The target is an RNA-binding S4 domain-containing protein from Bacteria candidate phyla, or possibly one domain of it.

Target sequence: MRVDQFLRKTLLLKQRAVAKILCDKQYVKINGHYTKPSKHVGIGDIIEIETAKGIKQYKVLMIPSGNVRKGDHEFYYEEVV

Starting antibody Fv, with heavy chain (HC) and light chain (LC) each numbered sequentially: VH: QVQLVQSGAEVKKPGSSVKVSCKASGDSFSKREISWVRQAPGQGLEWMGGIIVKLGETNYAPKFQDTVTITADKSTNTVYMEMRSLRSEDTAVYYCASERFPKLLSNYKVPWGQGTLVTVSS VL: QSALTQPASVSGSPGQSITISCTGTSSDDHLLYTVSWYQQHPGKAPKLMIFDVSRRASGVSNRFSGSKSGNTASLTISGLQVEDEADYYCSSTIGSTRDKVFGGGTKLTVL

The predicted pose of the binder on its target:
């Protein structure tokens, strides 16, 4: 699954934040390396995202087969503190 | 604190089935992935499969895909592992283990059940 | 055959440090991203010591540490004690399927 699809399907980012990444063609940071949002992610990857509360890192736990229900996000990713 | 209590030891004949239970006490049963791991006498740990309770999603090692079924009963906080077509080499201690989501809690642990000895002999 | 290879045995004296290796043997380049380490005493269920490569589980002594470099994960036990004598297993999650795998185990003897 592409990282941009992962961010959208898991609701990791609000839709406006995902749309900004895609519209601005911003690179995302995966395992310490900037890549295109079209790059595929796997279990164990660390995605780094700039949020309103600062830079945050998320570990991919599971790849969704479809849209993730509200409240189920913790099965798919977790914040690295 | 979560504790996992498994059903008692079983003696089975080749070709039969066994169903082992794993009852979880404590909170957050739905947020758990319950894995089944076996250990034959004198051997290492072998992952068989697991279930994410809230999602009902199962996952099986290829070796066990055709003979093992893992189910959950949320009303009793119990997970079951059924193994069919038993052979003598299936003699082992069968463990359940519970991972919680998320892992970032300062008190993260993986509770294991006490193990269930299944002996398959003619 | 396991995708994770461990030495069959290691030994050390009380007070020493020892390292147990866990080497990936599959083509899965994500294999060591999610390594856990379990301790098992005879007749007991395994106990989680380390998860996510280097994080200690609750109640685990800081004498236990985990790391990885290249295709090898390592468990290091410093200040070795007699009660550390046990079997140790590495485990990981296969990135494409979420299947779990265990290494073959390492018997630690404290002399």
């Amino acid at each position: 699954m592409r990282v941009d699809q992962f961010l959208r399907k898991t609701l990791l980012l609000k839709q406006r934040a995902v749309a900004k990444i895609l519209c601005d063609k911003q690179y995302v940071k995966i395992n310490g390396h900037y890549t295109k949002p079209s790059k595929h992610v796997g279990i164990g990857d660390i995605i780094e995202i700039e949020t309103a509360k600062g830079i945050k890192q998320y570990k991919v736990l599971m790849i969704p087969s479809g849209n993730v229900r509200k409240g189920d996000h913790e099965f798919y990713y977790e914040e690295v503190v | 604190q979560v504790q996992l209590v498994q059903s008692g030891a079983e003696v089975k004949k080749p070709g039969s089935s066994v169903k082992v239970s794993c009852k979880a006490s404590g909170d957050s049963f739905s947020k758990r992935e319950i894995s089944w791991v076996r250990q034959a006498p004198g051997q290492g740990l072998e992952w068989m499969g697991g279930i994410i309770v809230k999602l009902g999603e199962t996952n099986y090692a290829p070796k066990f895909q055709d003979t093992v079924t893992i189910t959950a009963d949320k009303s009793t906080n119990t997970v079951y592992m059924e193994m069919r077509s038993l052979r003598s080499e299936d003699t082992a201690v069968y463990y359940c283990a519970s991972e919680r989501f998320p892992k970032l809690l300062s008190n993260y642990k993986v509770p294991w059940g006490q193990g269930t000895l299944v002996t398959v002999s003619s | 055959q396991s995708a994770l290879t461990q030495p069959a045995s290691v030994s050390g004296s009380p007070g020493q440090s020892i390292t147990i290796s866990c080497t990936g043997t599959s083509s899965d380049d994500h294999l060591l991203y999610t390594v856990s380490w379990y301790q098992q005493h005879p007749g007991k269920a395994p106990k989680l010591m380390i998860f996510d490569v280097s994080r200690r589980a609750s109640g685990v002594s800081n004498r236990f540490s985990g790391s990885k470099s290249g295709n090898t994960a390592s468990l290091t036990i410093s200040g070795l004690q007699v009660e550390d004598e046990a079997d140790y297993y590495c485990s990981s999650t296969i990135g494409s399927t979420r299947d779990k795998v265990f290494g073959g185990g390492t018997k630690l003897t404290v002399l």

All structures and effects here come from comparing computed predictions, not from measurement.

Problem: What follows from LC His30Tyr, in CDR-L1?

Solution: The predicted effect is negative, and the starting Fv remains the working design. LC His30 lies against target Gly42 and Asp45, hydrogen bonding to the latter. The mutant cannot be placed reliably, but the longer tyrosine may be unable to make that bond in the same space.

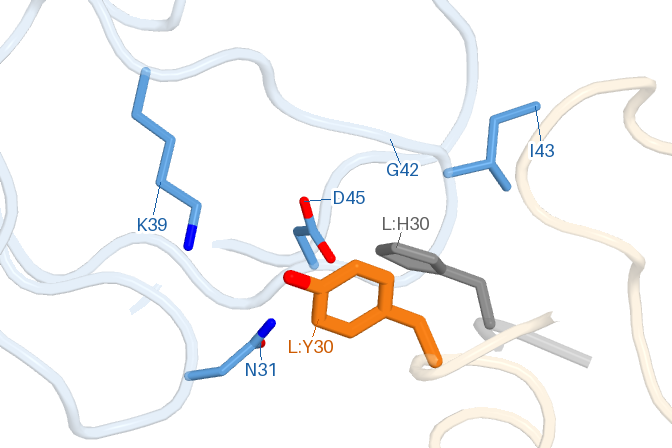
LC His30Tyr near target Gly42 and Asp45, with the old side chain gray, the new one orange and target residues blue. Throughout, dashed lines are the polar contacts of just the one model drawn; the description keeps to bonds found in a majority of the models.

Problem: How does HC Ile52Leu/Phe101Leu, spanning CDR-H2 and CDR-H3, fare?

Solution: It ranks far lower and is dropped. HC Ile52 rests on target Met62 and Phe75, while HC Phe101 covers target Leu61, Glu74 and Phe75. Both edits keep hydrophobic character but change shape around the same target ring. The mutant's position is uncertain, and this pair cannot show which edit is responsible.

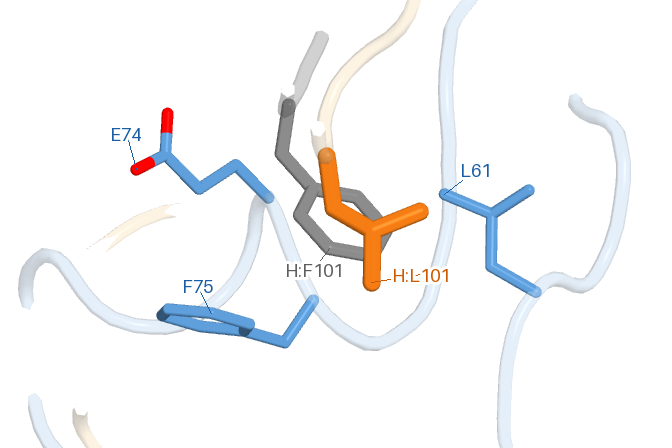
HC Phe101Leu beside target Leu61, Glu74 and Phe75.

Problem: What happens with HC Lys54Ser/LC Gly95Phe, in CDR-H2 and CDR-L3?

Solution: A large predicted loss leaves the working design as it is. HC Lys54 forms a salt bridge with target Asp72 and leans on target Phe75, and serine has neither its charge nor its reach. LC Gly95 only grazes target Ile43, where a ring might crowd the loop. With no dependable model of the complex, either edit could be the cause.

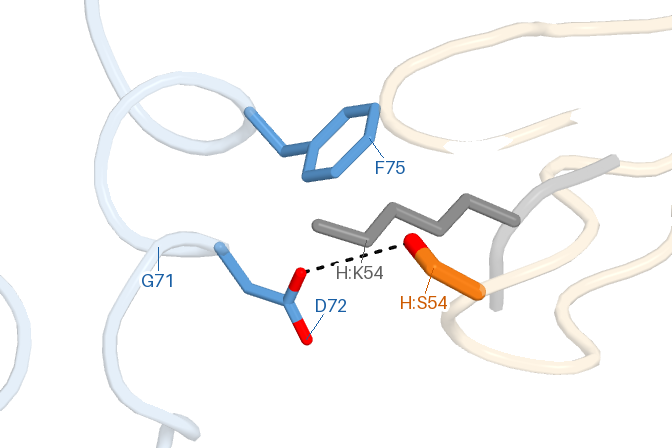
HC Lys54Ser with target Gly71, Asp72 and Phe75.

Problem: Where does HC Lys31Tyr/Ile52His, in CDR-H1 and CDR-H2, rank?

Solution: Far lower, so neither edit is kept. HC Lys31 pairs with target Glu74, and HC Ile52 sits on target Met62 and Phe75. No trustworthy placement emerges. A polar histidine may suit that hydrophobic patch poorly, though its effect cannot be separated from the tyrosine's.

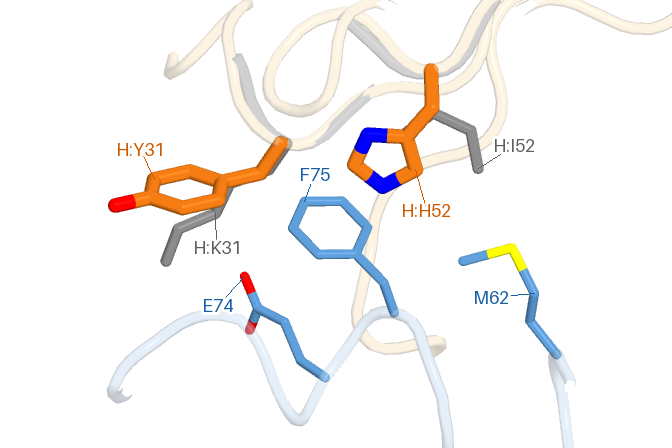
HC Lys31Tyr/Ile52His overlaid on the earlier design's pose, with target Met62, Glu74 and Phe75.

Problem: What does HC Ser30Ala do in CDR-H1?

Solution: The predicted effect is neutral, and serine stays. HC Ser30 just brushes target Phe75. Alanine makes no lasting contact, while neighboring HC Lys31 comes to rest on that ring. The hydroxyl appears to contribute little.

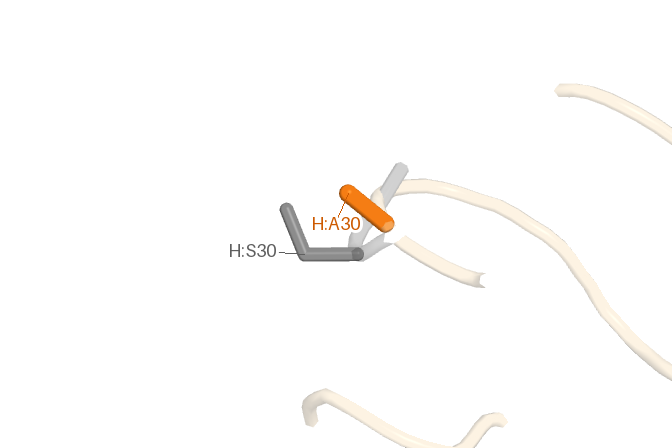
HC Ser30Ala, with no target residue near enough to draw.

Problem: How does HC Leu55Ile, in CDR-H2, compare with the working design?

Solution: It ranks lower and is set aside. HC Leu55 nestles against target Asp72 and Phe75, whereas the mutant has no well-defined position on the target. Isoleucine is the same size but branches closer to the backbone, which suggests that shape matters here as well as hydrophobicity.

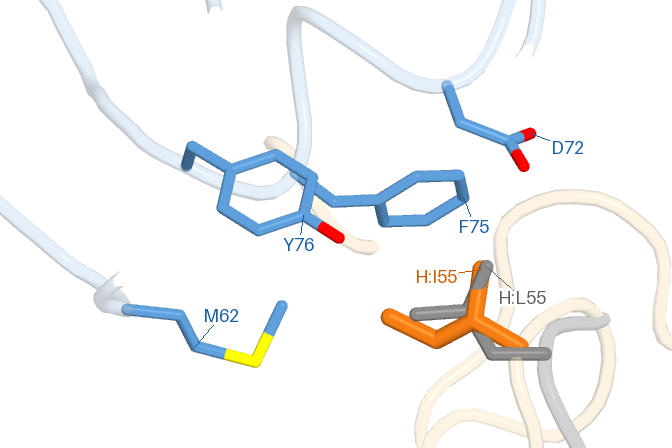
HC Leu55Ile among target Met62, Asp72, Phe75 and Tyr76.

Problem: And HC Leu55Asp, at the same position?

Solution: The predicted effect is strongly negative, so leucine stays. The complex is too uncertain to show new contacts. In leucine's place, aspartate would offer target Phe75 little nonpolar surface and bring a negative charge close to target Asp72, both plausible penalties.

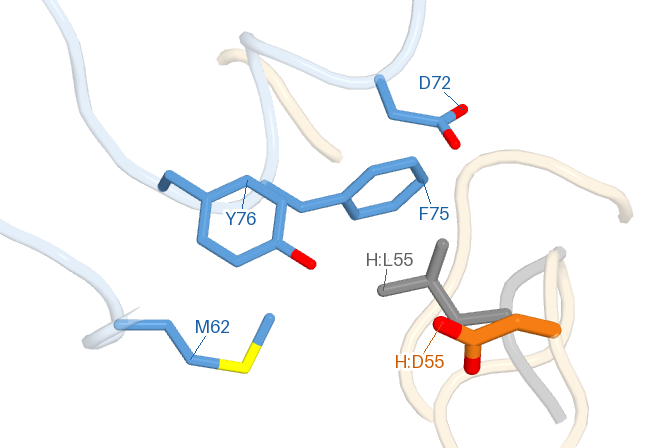
HC Leu55Asp superimposed on the earlier design's pose, near target Asp72 and Phe75.

Problem: What comes of HC Lys31Thr, in CDR-H1?

Solution: The rank is essentially unchanged, and the edit is not adopted. The salt bridge to target Glu74 disappears, and threonine only skims target Glu74 and Phe75. That bridge therefore seems dispensable, perhaps because water competes for the charges. Its loss alone is unlikely to explain the result for HC Lys31Tyr/Ile52His.

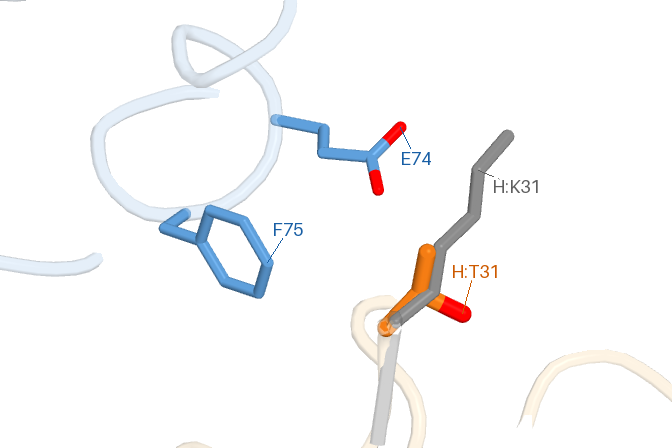
HC Lys31Thr next to target Glu74 and Phe75.

Problem: What is the effect of HC Lys54Leu, in CDR-H2?

Solution: The mutant ranks far lower and is discarded. Leucine could in principle replace lysine's nonpolar contact with target Phe75, but not its salt bridge to target Asp72, and no reliable arrangement is found. Unlike HC Lys31, this lysine appears to matter for its charge, its reach or both.

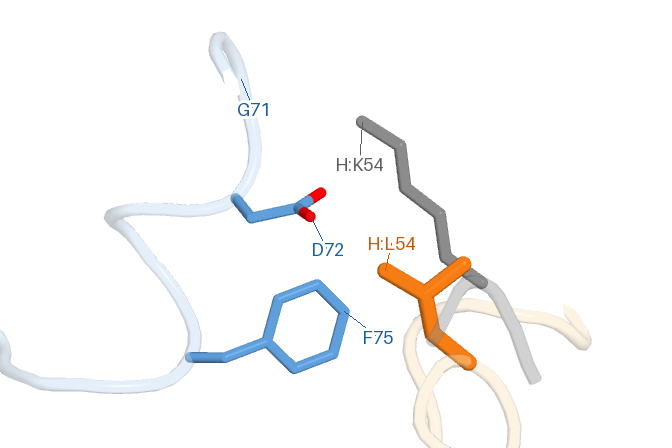
HC Lys54Leu with target Gly71, Asp72 and Phe75.

Problem: How does HC Glu57Arg/Pro102Arg, in CDR-H2 and CDR-H3, turn out?

Solution: It brings a predicted gain and becomes the working design. HC Glu57 has only glancing contact with target Met62 and Tyr76, whereas arginine settles on Met62. HC Pro102 hardly reaches target Glu74 and Glu78, but arginine lies along both and hydrogen bonds to the backbone of target Tyr77.

Elsewhere, LC Gly95 and LC Arg98 gain hydrogen bonds to the backbone of target Ile43 and Leu61, respectively, and LC Asp52 is no longer close to the like-charged target Glu78. Long, positive side chains plausibly suit this acidic surface, but neither edit can be credited alone.

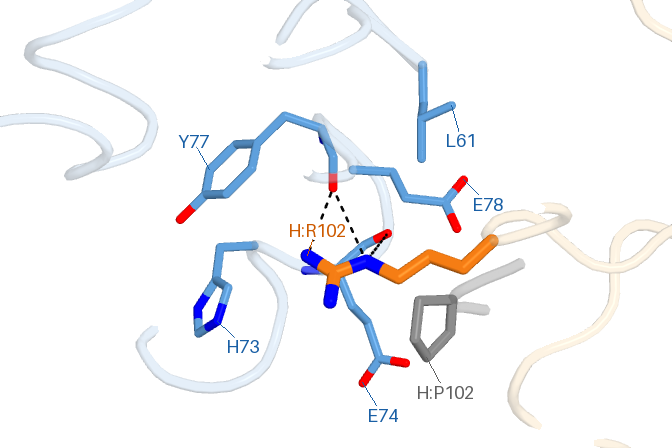
HC Pro102Arg near target Glu74, Tyr77 and Glu78.

Problem: What does LC Thr97Gly do in CDR-L3?

Solution: There is no clear predicted change, so threonine stays. Either residue only grazes target Ile43. HC Arg57 leaves target Met62, LC Thr93 and LC Gly95 lose contacts with target Ile43, and LC Arg55 nears the like-charged target Lys59. These shifts do not explain the steady rank, but the threonine side chain seems to add little.

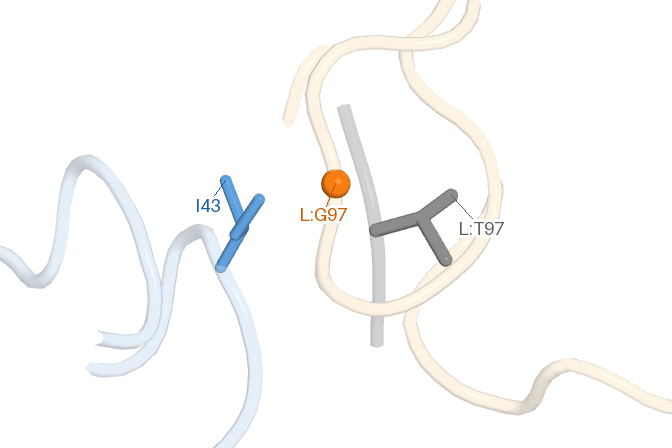
LC Thr97Gly beside target Ile43.

Problem: How does LC Tyr33Asp, in CDR-L1, fare?

Solution: It ranks lower and is not kept. In the working design, LC Tyr33 lies against target Asn31 and Gly44. Aspartate gives up that cover and sits near the like-charged target Asp45. LC His30 also loses its packing against target Asp45, and LC Thr34 and LC Thr93 theirs against target Ile43. Repulsion and the missing ring probably loosen the whole patch.

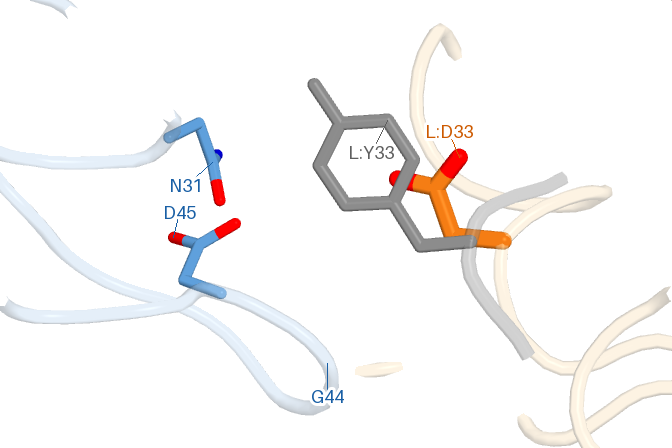
LC Tyr33Asp with target Asn31, Gly44 and Asp45.

Problem: What happens when HC Phe101Leu, in CDR-H3, is made by itself?

Solution: The predicted effect is positive, and this mutant becomes the working design. Phenylalanine here touches target Leu61, Met62 and Phe75, while leucine keeps only Phe75, so the contacts do not account for the gain. The result casts suspicion on HC Ile52Leu in the earlier pair, although that mutant also lacked the new arginines.

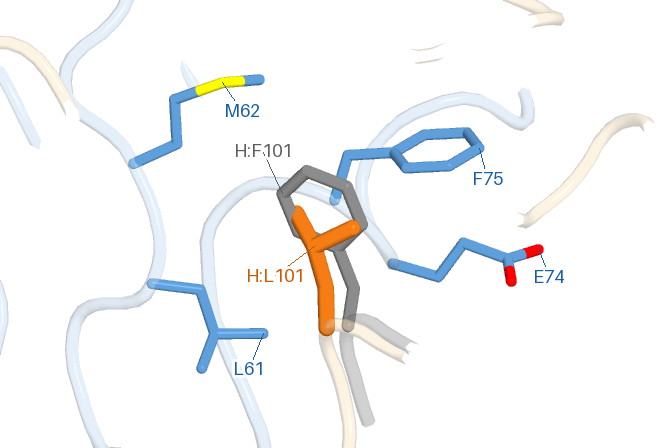
HC Phe101Leu among target Leu61, Met62, Glu74 and Phe75.

Problem: Where does LC Thr97Gln, in CDR-L3, rank?

Solution: Higher, and it is carried into the working design. Threonine only brushes target Ile43, but the longer glutamine hydrogen bonds to the backbone of target Ile63, and LC Ser96 now rests on that residue too. In exchange, HC Arg57 loses its own bond to that backbone, and LC Gly95 and LC Arg98 lose contacts with target Ile43. The loop seems to benefit from a polar side chain long enough to reach target Ile63.

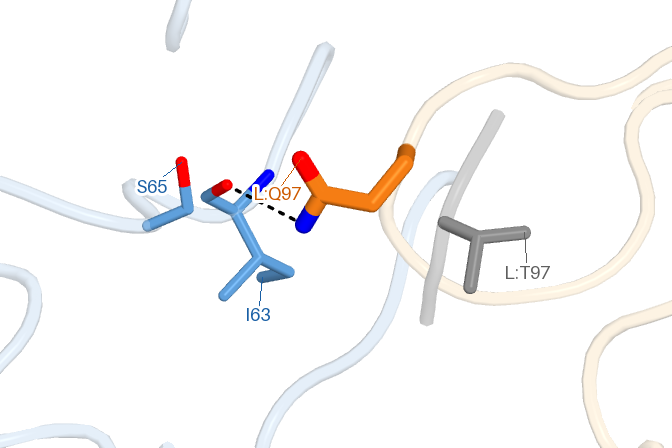
LC Thr97Gln near target Ile63 and Ser65.

Problem: What follows from HC Leu101Gly/Lys103Arg, both in CDR-H3?

Solution: The result is a predicted loss, and both edits are dropped. Glycine gives up leucine's contact with target Phe75. HC Lys103 hydrogen bonds through its backbone to target Glu78, which the replacing arginine scarcely meets. Between them, HC Arg102 loses its hold on target Glu74 and Tyr77, while LC Asp52 again approaches target Glu78. Glycine may make the loop too flexible, but the edits are not tested separately.

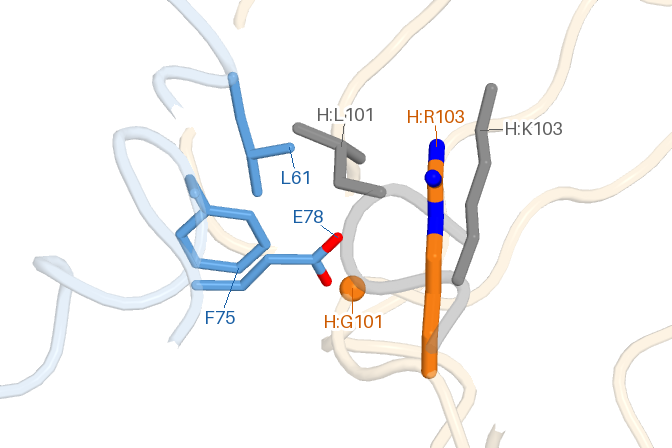
HC Leu101Gly/Lys103Arg with target Leu61, Phe75 and Glu78.

Problem: How does HC Leu55Tyr/LC Gln97Ile, in CDR-H2 and CDR-L3, compare?

Solution: It ranks far lower, and the working design stands. The mutant cannot be positioned with confidence. Tyrosine may be too bulky for leucine's place against target Asp72 and Phe75, and isoleucine's side chain cannot make glutamine's hydrogen bond to target Ile63. Either could contribute.

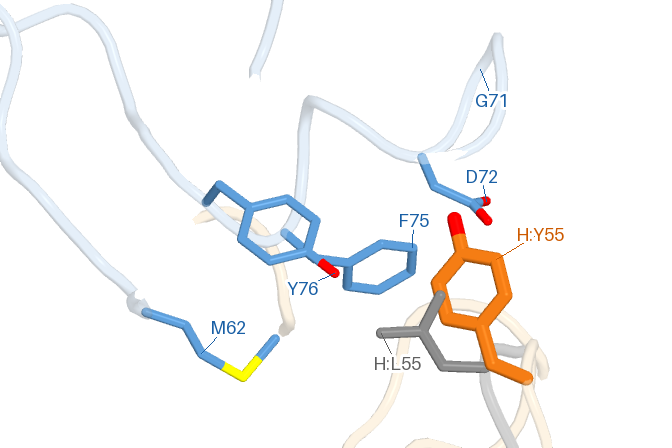
HC Leu55Tyr laid onto the earlier design's pose, near target Asp72 and Phe75.

The best design overall carries HC Glu57Arg/Phe101Leu/Pro102Arg and LC Thr97Gln. It ranks far higher than the start, and its predicted interface is moderately confident.

Final sequence: VH: QVQLVQSGAEVKKPGSSVKVSCKASGDSFSKREISWVRQAPGQGLEWMGGIIVKLGRTNYAPKFQDTVTITADKSTNTVYMEMRSLRSEDTAVYYCASERLRKLLSNYKVPWGQGTLVTVSS VL: QSALTQPASVSGSPGQSITISCTGTSSDDHLLYTVSWYQQHPGKAPKLMIFDVSRRASGVSNRFSGSKSGNTASLTISGLQVEDEADYYCSSTIGSQRDKVFGGGTKLTVL

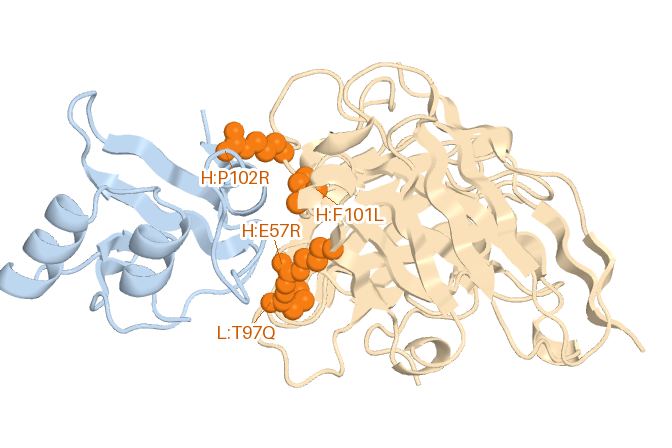
The final complex, with the target pale blue, the binder pale orange and side chains that differ from the start as orange spheres.

For this target, the predictions favor closely fitted nonpolar side chains around its Phe75 and Met62: isoleucine at HC 52 and leucine at HC 55 and HC 101, though HC 52 is only ever changed alongside another position. They also favor long, positive residues nearby, with HC Lys54 pairing with target Asp72 and, as a pair, HC Arg57 on target Met62 and HC Arg102 along target Glu74 and Glu78. HC Lys103 and HC Leu104 add backbone hydrogen bonds to target Glu78.

On the light chain, the preferred residues are histidine at LC 30 for target Asp45, tyrosine at LC 33 over target Gly44, and glutamine at LC 97 to reach the backbone of target Ile63. HC 30 and HC 31 tolerate the small replacements tried. The predictions argue against acidic residues beside target Asp45 or Asp72, an uncharged residue at HC 54, tyrosine at LC 30, and reshaping HC Leu55, even to isoleucine.